Side-chain swaps in a minibinder against a PI3K regulatory subunit

The target is a phosphatidylinositol 3-kinase regulatory subunit alpha-like protein from percomorph fish, probably a single domain of it.

Target sequence: MSSEGFQYRALYDYKKEREEDIDLHVGDMLLVSKGALLALGCSNGAEERPSEIGWLPGFNETTQEKGDFPGTYVEFVGRKRMSPPTPKPRPARPPSAASARTDSESEGE

The site is mostly loops, including target Y12, Y14, K15, E17, R18, D21 and S51 to G54. Strands contribute W55 and D68, and a helix adds T72 and Y73. All structures and binding outcomes here come from computation, not experiment.

The 79-residue starting binder: QRRVPVSKTIPKRLLKRSGGRPLHVVVELSDGTKVPVRLSRENGKYVLEVVDKNNRVLAVVEDFRVNAKEIRIDEITLQ

The two are predicted to dock like this:
């Protein structure tokens, strides 16, 4: 089972105020992972009440930007199965030094 | 100017949960209109401001009360 996400729709325009924010435009679709909501202490239906959460970290699917946005500016739309990260295409043909890149990924995160 | 009664209660924990970061809270007016209000704490006082789409202040909310757990807005004056 892939990870779960919660989808929201922007009800209002929001202009970012901090570097970590993202803009919202009315109608934008936002996706927040279940894991991110759990890290905020939100579970058992609290995810469906974004106005009670404050700030949410997520992904604006409409603009393709990741960052923080006000949960009070969105409405809950539904749950969404998040595909496993489909990275930018992994190298189909590894370059001669491809192994070196994978070593750093396993530890730095 | 237009004085619009409202009944909006904001738990103080919402602001605390955001690390004190100013919140944008949507308040529904008695006519069904919804306006964003920015809630912050400045010099130990709560500041509530109606904002526009560019976060510019349109009005300062003056008719609100604070108790141990919550902030209650009773009226908003609009231009």
């Amino acid at each position: 089972m892939s990870s779960e996400g919660f989808q929201y729709r922007a009800l209002y325009d929001y202009k970012k105020e901090r570097e970590e924010d993202i803009d919202l435009h009315v109608g934008d679709m936002l996706l927040v992972s279940k894991g991110a909501l759990l890290a905020l202490g939100c579970s058992n239906g609290a995810e469906e009440r974004p106005s009670e959460i404050g700030w949410l970290p997520g992904f604006n699917e409409t603009t393709q930007e990741k960052g923080d946005f006000p949960g009070t500016y969105v409405e809950f739309v539904g749950r969404k199965r998040m595909s496993p990260p489909t990275p930018k295409p992994r190298p189909a043909r590894p370059p001669s030094a491809a192994s070196a890149r994978t070593d750093s990924e396993s530890e730095g995160e | 100017q237009r004085r619009v009664p409202v009944s909006k209660t904001i738990p103080k924990r919402l602001l605390k949960r955001s690390g004190g970061r100013p919140l944008h809270v949507v308040v529904e007016l008695s006519d069904g209109t919804k306006v964003p209000v920015r809630l912050s704490r400045e010099n130990g006082k709560y500041v509530l401001e109606v904002v526009d789409k560019n976060n510019r202040v349109l009005a300062v909310v003056e008719d609100f009360r604070v108790n141990a757990k919550e902030i209650r807005i009773d009226e908003i004056t609009l231009q």

Each variant is built on the best design so far, called the reference, and compared with it. Residues belong to the binder unless marked as the target's.

1. What does L14→F do? L14, in the first helix, rests against target E52 and I53. Result: the variant is predicted to bind worse, and the reference stays. F14 keeps the contact with target E52 but loses target I53, so a flat ring probably fits here less well than branched leucine.

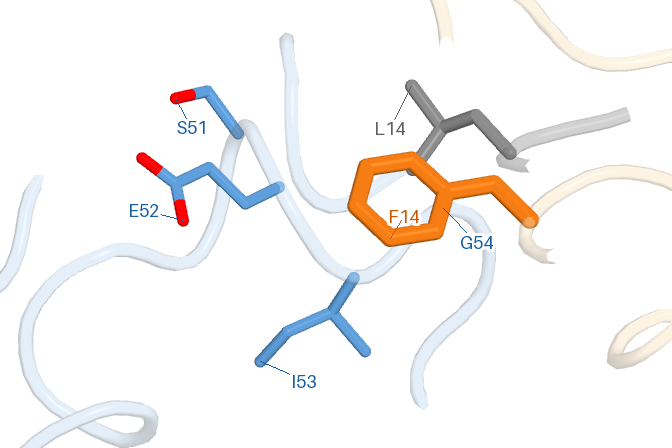
L14→F near target E52 and I53, with the old side chain gray, the new one orange and target residues blue. In every panel, a dashed line is a polar contact in that particular model; a bond that most other predictions lack is treated as absent in the text.

2. How do R17→W, S18→K, H24→F and N55→E fare together? In the helix, R17 hydrogen-bonds to the backbone of target L40, and S18 grazes target G54 and W55. H24, on strand 3, nestles among target Y14, E17, W55 and Y73, with hydrogen bonds to target E17, Y73 and T72. Loop residue N55 bonds to the backbone of target K15 and touches target E17. Result: the set is predicted to be very damaging and is dropped. No reliable binding position emerges. Phenylalanine lacks histidine's hydrogen-bonding nitrogens, and E55 may repel target E17, but neither effect is isolated.

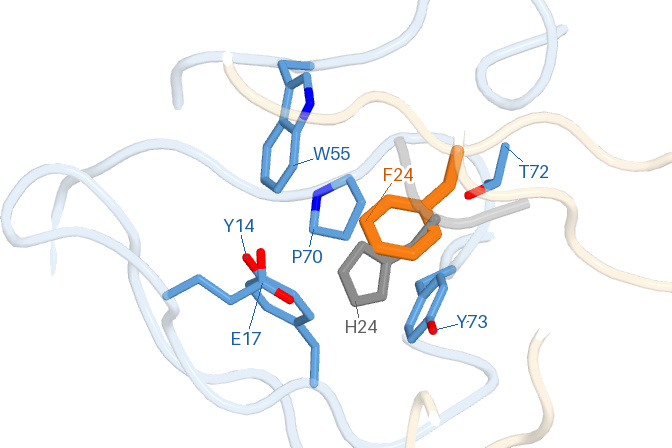
H24→F among target Y14, E17, W55 and Y73.

3. What happens with R38→Y? R38, on strand 4, forms a salt bridge with target E17. Result: the swap is predicted to destabilize the complex and is not kept. The binder's placement becomes uncertain, most likely because neutral tyrosine cannot replace the charge pairing.

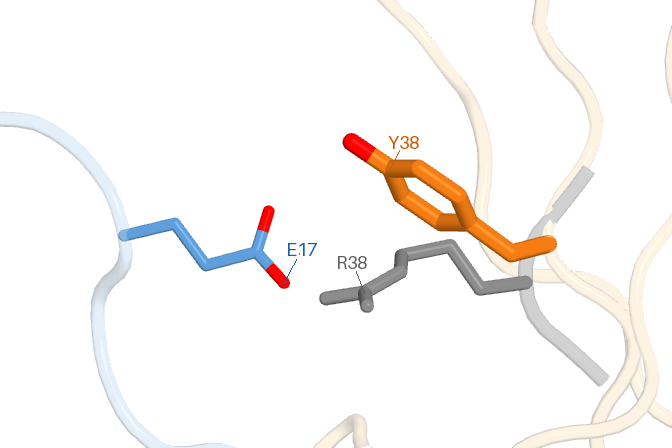
R38→Y beside target E17.

4. What follows from L14→Q, R21→Q, H24→Y and V26→F? L14 meets target E52 and I53, and H24 sits among the target's aromatic rings. Loop residue R21 pairs with target D21, hydrogen-bonds to target Y14, and lies along target W55 and the like-charged target R18. V26, on strand 3, touches target Y12 and Y73. Result: predicted binding is far worse, so the reference stands. The complex has no dependable model. A lost charge and two larger rings could each contribute.

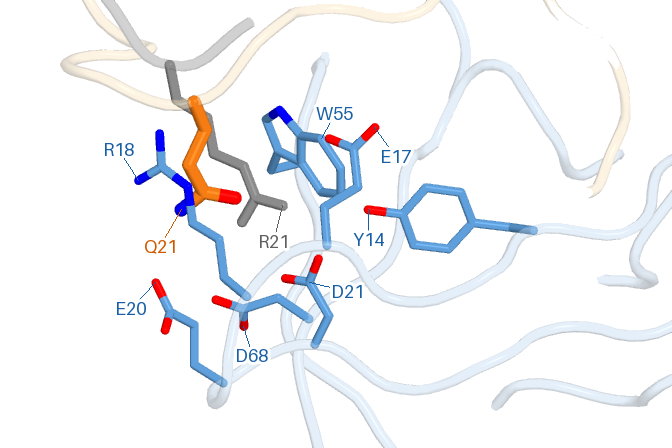
R21→Q, overlaid on the reference pose, near target Y14, R18, D21 and W55.

5. What is the effect of V26→I, K34→R, L39→I and N67→D? V26 contacts target Y12 and Y73, and K34, on strand 4, leans on target Y12. L39 and N67 have no lasting target contact. Result: the swaps are predicted to be tolerated, without gain, and are not adopted. I26 reaches both tyrosines, suggesting room for an extra methyl group. R34 only brushes target Y12, while I39 and D67 stay out of contact.

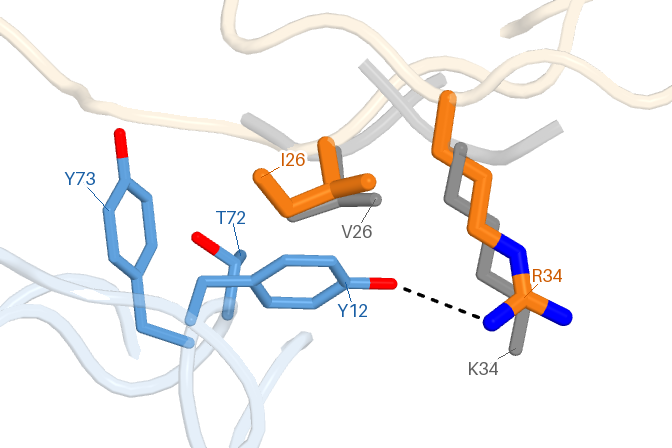
V26→I and K34→R near target Y12 and Y73.

6. How does the binder respond to R13→Q, R17→E, K34→A and N55→A? Helix residue R13 skims target E52, and K34 touches target Y12. R17 and N55 bond to the target backbone at L40 and K15, respectively. Result: this variant is predicted to bind worse and is set aside. Its position on the target is unresolved. Removing positive charge near an acidic surface may hurt, as may losing the amide of N55.

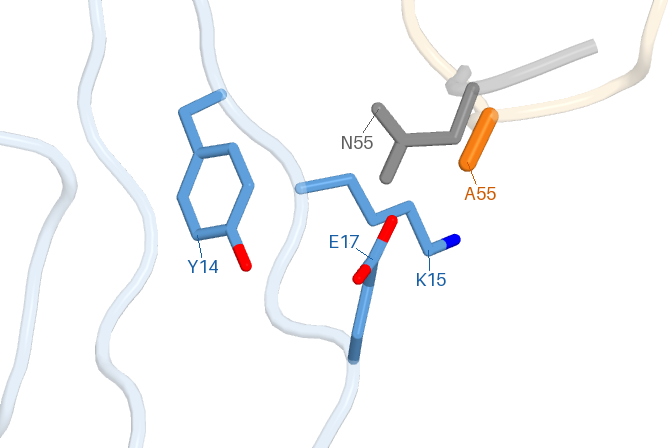
N55→A near target K15 and E17.

7. What do L23→K and N55→G do? L23, on strand 3, lightly touches target G54 and W55. N55 bonds to the backbone of target K15. Result: the pair is predicted to destabilize the complex severely, and the reference is retained. No clear binding arrangement appears. Glycine has no side chain to make that bond, and lysine adds charge at a nonpolar position; either could be responsible.

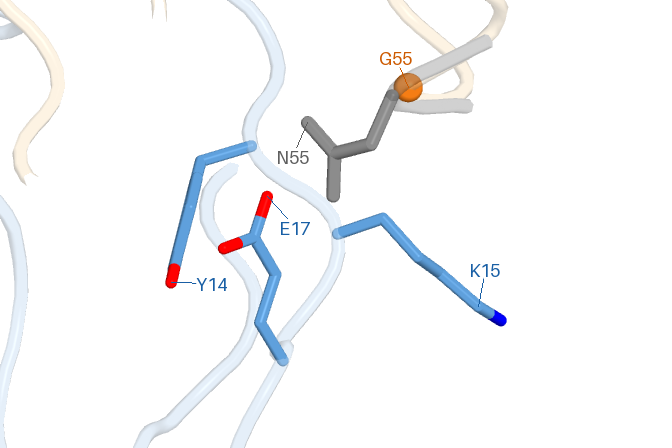
N55→G near target Y14, K15 and E17.

8. What comes of L14→F, R21→L, P22→R and R38→N? L14 lies against target E52 and I53, while R21 and R38 pair with target D21 and E17, respectively. The backbone of loop residue P22 hydrogen-bonds to target W55. Result: the variant is predicted to bind much worse and is discarded. It cannot be placed reliably. Both arginines that formed salt bridges are gone, and losing proline may loosen the loop.

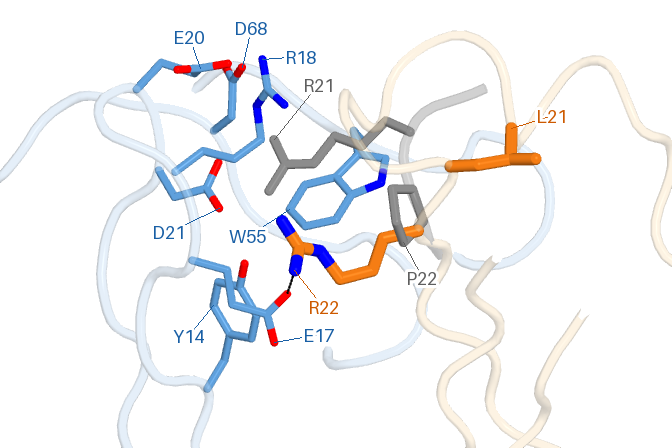
R21→L and P22→R near target R18, D21 and W55.

9. What does V51→I change? V51, on strand 5, makes only a glancing contact with target Y73. Result: the variant is predicted to bind far better and becomes the reference. I51 has no persistent target contact, and N55 stops resting against target E17, so the contacts do not explain the gain. Better packing within the binder is one possibility.

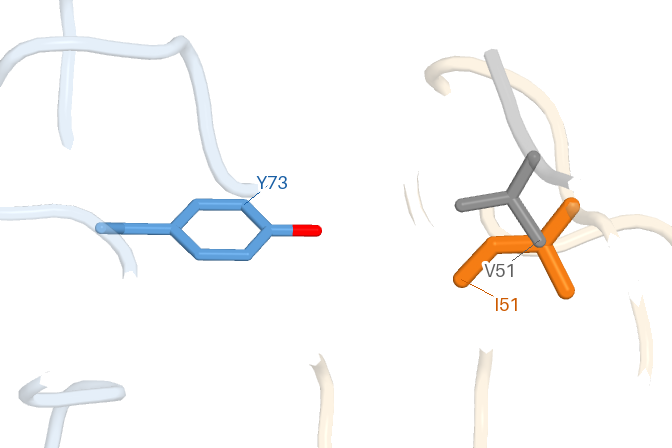
V51→I near target Y73.

10. How do S18→T, R21→K, R38→E and N55→M fare? S18 grazes target W55, and N55 bonds to the backbone of target K15. R21 now pairs with target E17 as well as target D21, and R38 also pairs with target E17. Result: the combination is predicted to be highly damaging and is rejected. The model settles on no trustworthy complex. E38 may repel its former partner, and lysine keeps R21's charge without its flat, hydrogen-bonding head.

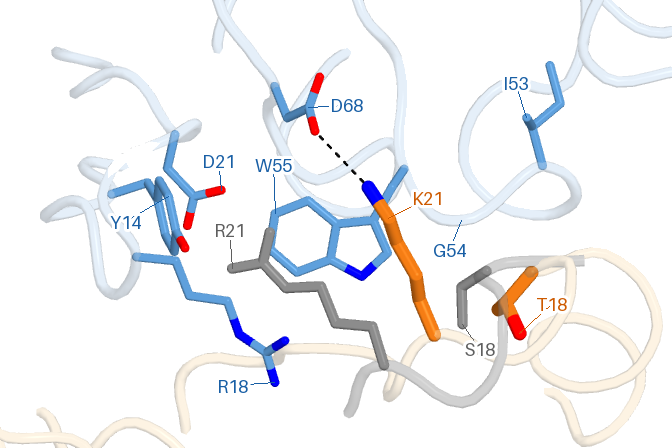
R21→K and S18→T near target D21, G54 and W55.

11. What happens with L14→R and S18→K? L14 covers target E52, I53 and G54, and S18 just reaches target W55. Result: predicted binding is much worse, leaving the reference in place. R14 hydrogen-bonds to the backbone of target S51 but gives up leucine's packing, and K18 finds no stable partner. The new bond probably does not repay the lost nonpolar contact, though K18 may share the blame.

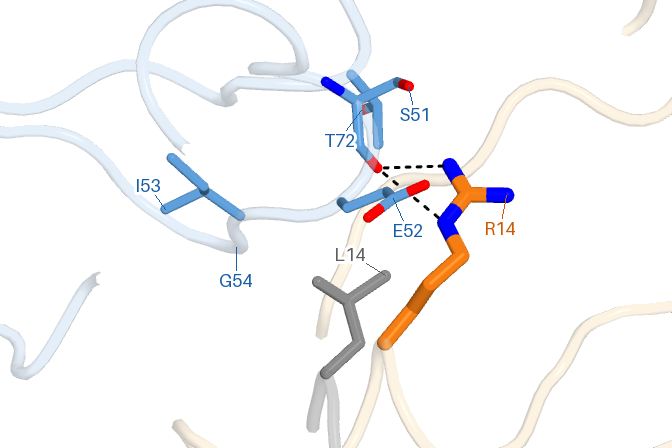
L14→R near target S51, E52, I53 and G54.

12. What follows from L14→K, R21→H, L23→N and V26→Q? L14 lies on target E52 to G54, L23 on target G54, and V26 on target Y12 and Y73. R21 bridges target E17 and D21. Result: the swaps are predicted to destabilize the complex greatly and are not carried forward. The binding geometry is left in doubt. Three nonpolar side chains turn polar, and the shorter, mostly neutral histidine is unlikely to sustain the salt bridges.

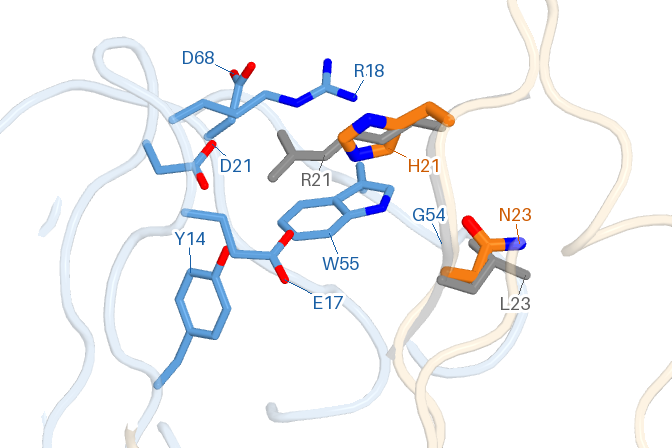
R21→H and L23→N, overlaid on the reference pose, near target E17, D21, G54 and W55.

13. What is the effect of S18→H and E75→S? S18 sits at the edge of contact with target W55, and E75, on strand 9, has no regular target partner. Result: the pair is predicted to be advantageous and gives the new reference. H18 fits against target L40, G54 and W55 and hydrogen-bonds to the backbone of target I53 and W55, while S75 remains out of contact. Elsewhere, R17 bonds to the backbone of target I53, H24 reaches target P70, and the V26 backbone bonds to target T72. A closer fit around the histidine is plausible, but the swaps are not tested separately.

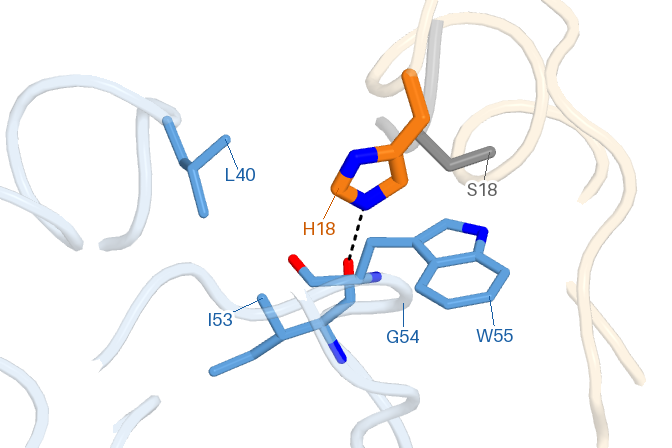
S18→H near target L40, I53, G54 and W55.

14. What does K69→H do? K69 lies in a loop with no consistent target contact. Result: predicted binding is essentially unchanged, and the reference stays. H69 also finds no partner, as fits a position away from the interface.

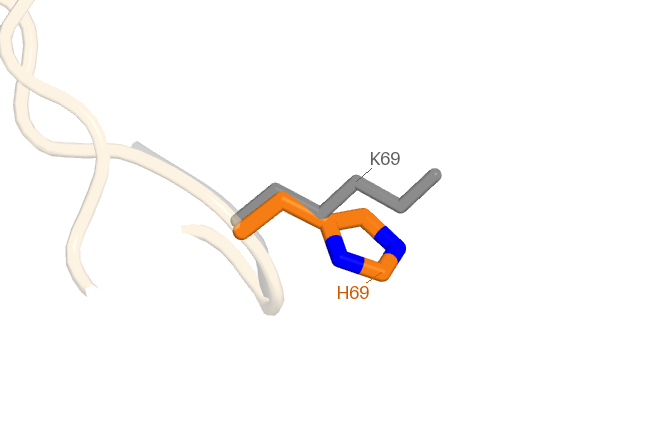
K69→H, with no target residue close enough to show.

15. How do H18→A, L23→I, K34→P and L48→I fare? H18 has its packing and hydrogen bonds around target L40, I53, G54 and W55. L23 brushes target G54 and W55, K34 touches target Y12, and L48, on strand 5, has no lasting target contact. Result: this variant is predicted to bind better and takes over as the reference. A18 only grazes target W55, while I23, P34 and I48 behave like their predecessors. The contacts that R17, H24 and V26 gained in variant 13 disappear, but L14 adds target G54 and T72, and E28 hydrogen-bonds to target Y12. The binder may sit slightly differently. No single swap can be credited, but histidine at 18 appears dispensable.

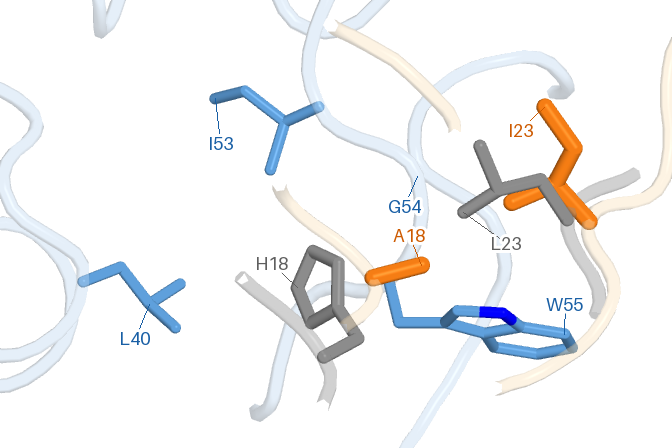
H18→A and L23→I near target I53, G54 and W55.

16. What comes of R17→Y, R21→Y, E28→D and N54→R? R17 skims target G41, C42, E52 and I53, and R21 pairs with target E17 and D21. E28, on strand 3, hydrogen-bonds to target Y12, and loop residue N54 to target K15. Result: the set is predicted to be severely damaging and is dropped. No convincing complex forms in the model. Y21 lacks the positive charge, D28 may fall short of its partner, and R54 may repel target K15.

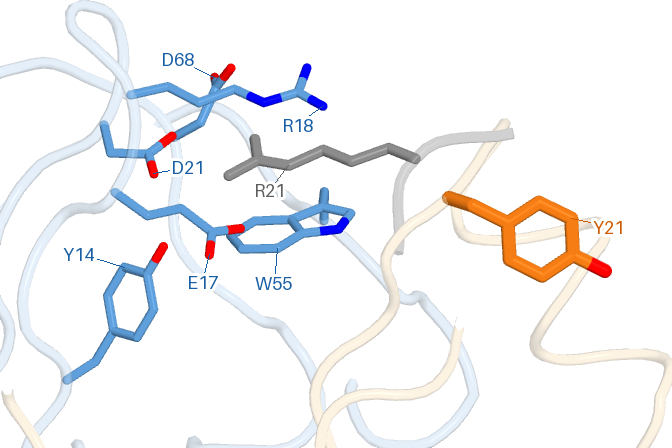
R21→Y, overlaid on the reference pose, near target E17, R18, D21 and W55.

17. What happens with R21→I and E28→L? R21 holds its salt bridges and lies along target R18 and W55, while E28 bonds to target Y12. Result: the variant is predicted to bind far worse, and the reference holds. Its placement is again unreliable, probably because neither nonpolar side chain can make the former polar contacts.

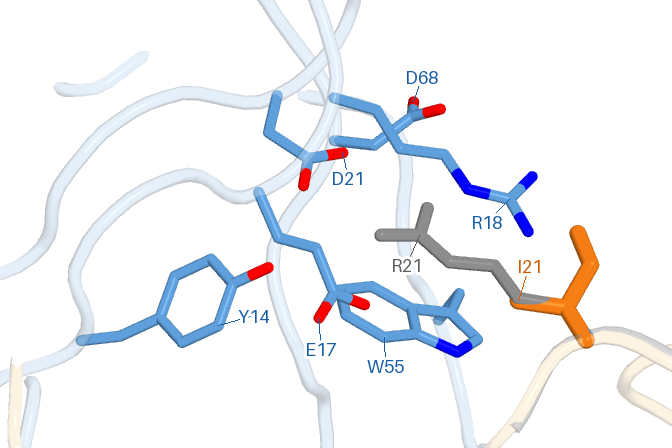
R21→I, overlaid on the reference pose, near target E17, D21 and W55.

18. What does S30→K change? S30 is a loop residue without sustained target contact. Result: the swap is predicted to be neutral and is not kept. K30 likewise stays clear of the target, which probably explains the lack of effect.

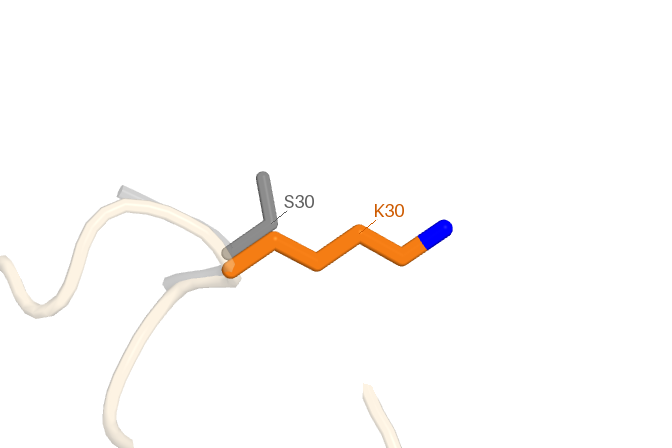
S30→K, with no target residue near enough to draw.

The best design is variant 15, which carries S18→A, L23→I, K34→P, L48→I, V51→I and E75→S relative to the start. It is predicted to bind far better than the starting binder, with a confidently modelled interface.

Final sequence: QRRVPVSKTIPKRLLKRAGGRPIHVVVELSDGTPVPVRLSRENGKYVIEVIDKNNRVLAVVEDFRVNAKEIRIDSITLQ

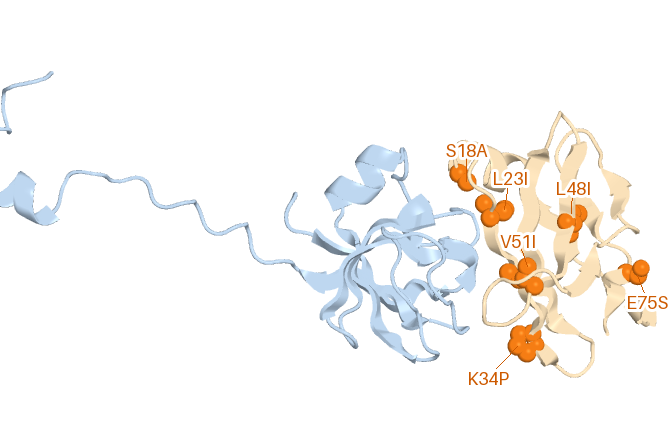
The whole final complex, with the target pale blue, the binder pale orange and side chains that differ from the start as orange spheres.

For this target, the predictions favor arginines facing the acidic loop: R21 at target E17 and D21, and R38 at target E17. Only R38 is tested alone, but every variant that replaces R21 fares much worse in the models. The aromatic surface appears to suit H24, which both packs and hydrogen-bonds, and a compact valine or isoleucine at 26. P22 supplies a backbone bond to target W55, and P34 rests on target Y12. Leucine is favored at 14, against target E52 to G54 and T72. At the rim, E28 bonds to target Y12, and N54 and N55 to target K15.

Position 18 accommodates histidine or alanine, and isoleucine at 51 brings a large predicted gain without steady target contact. The predictions argue against removing or reversing the charges at 21 and 38 and against phenylalanine at 14. With less certainty, since the swaps come in groups, they also disfavor polar residues at 14, 23 and 26, larger rings at 24 and 26, and losing the amide at 55.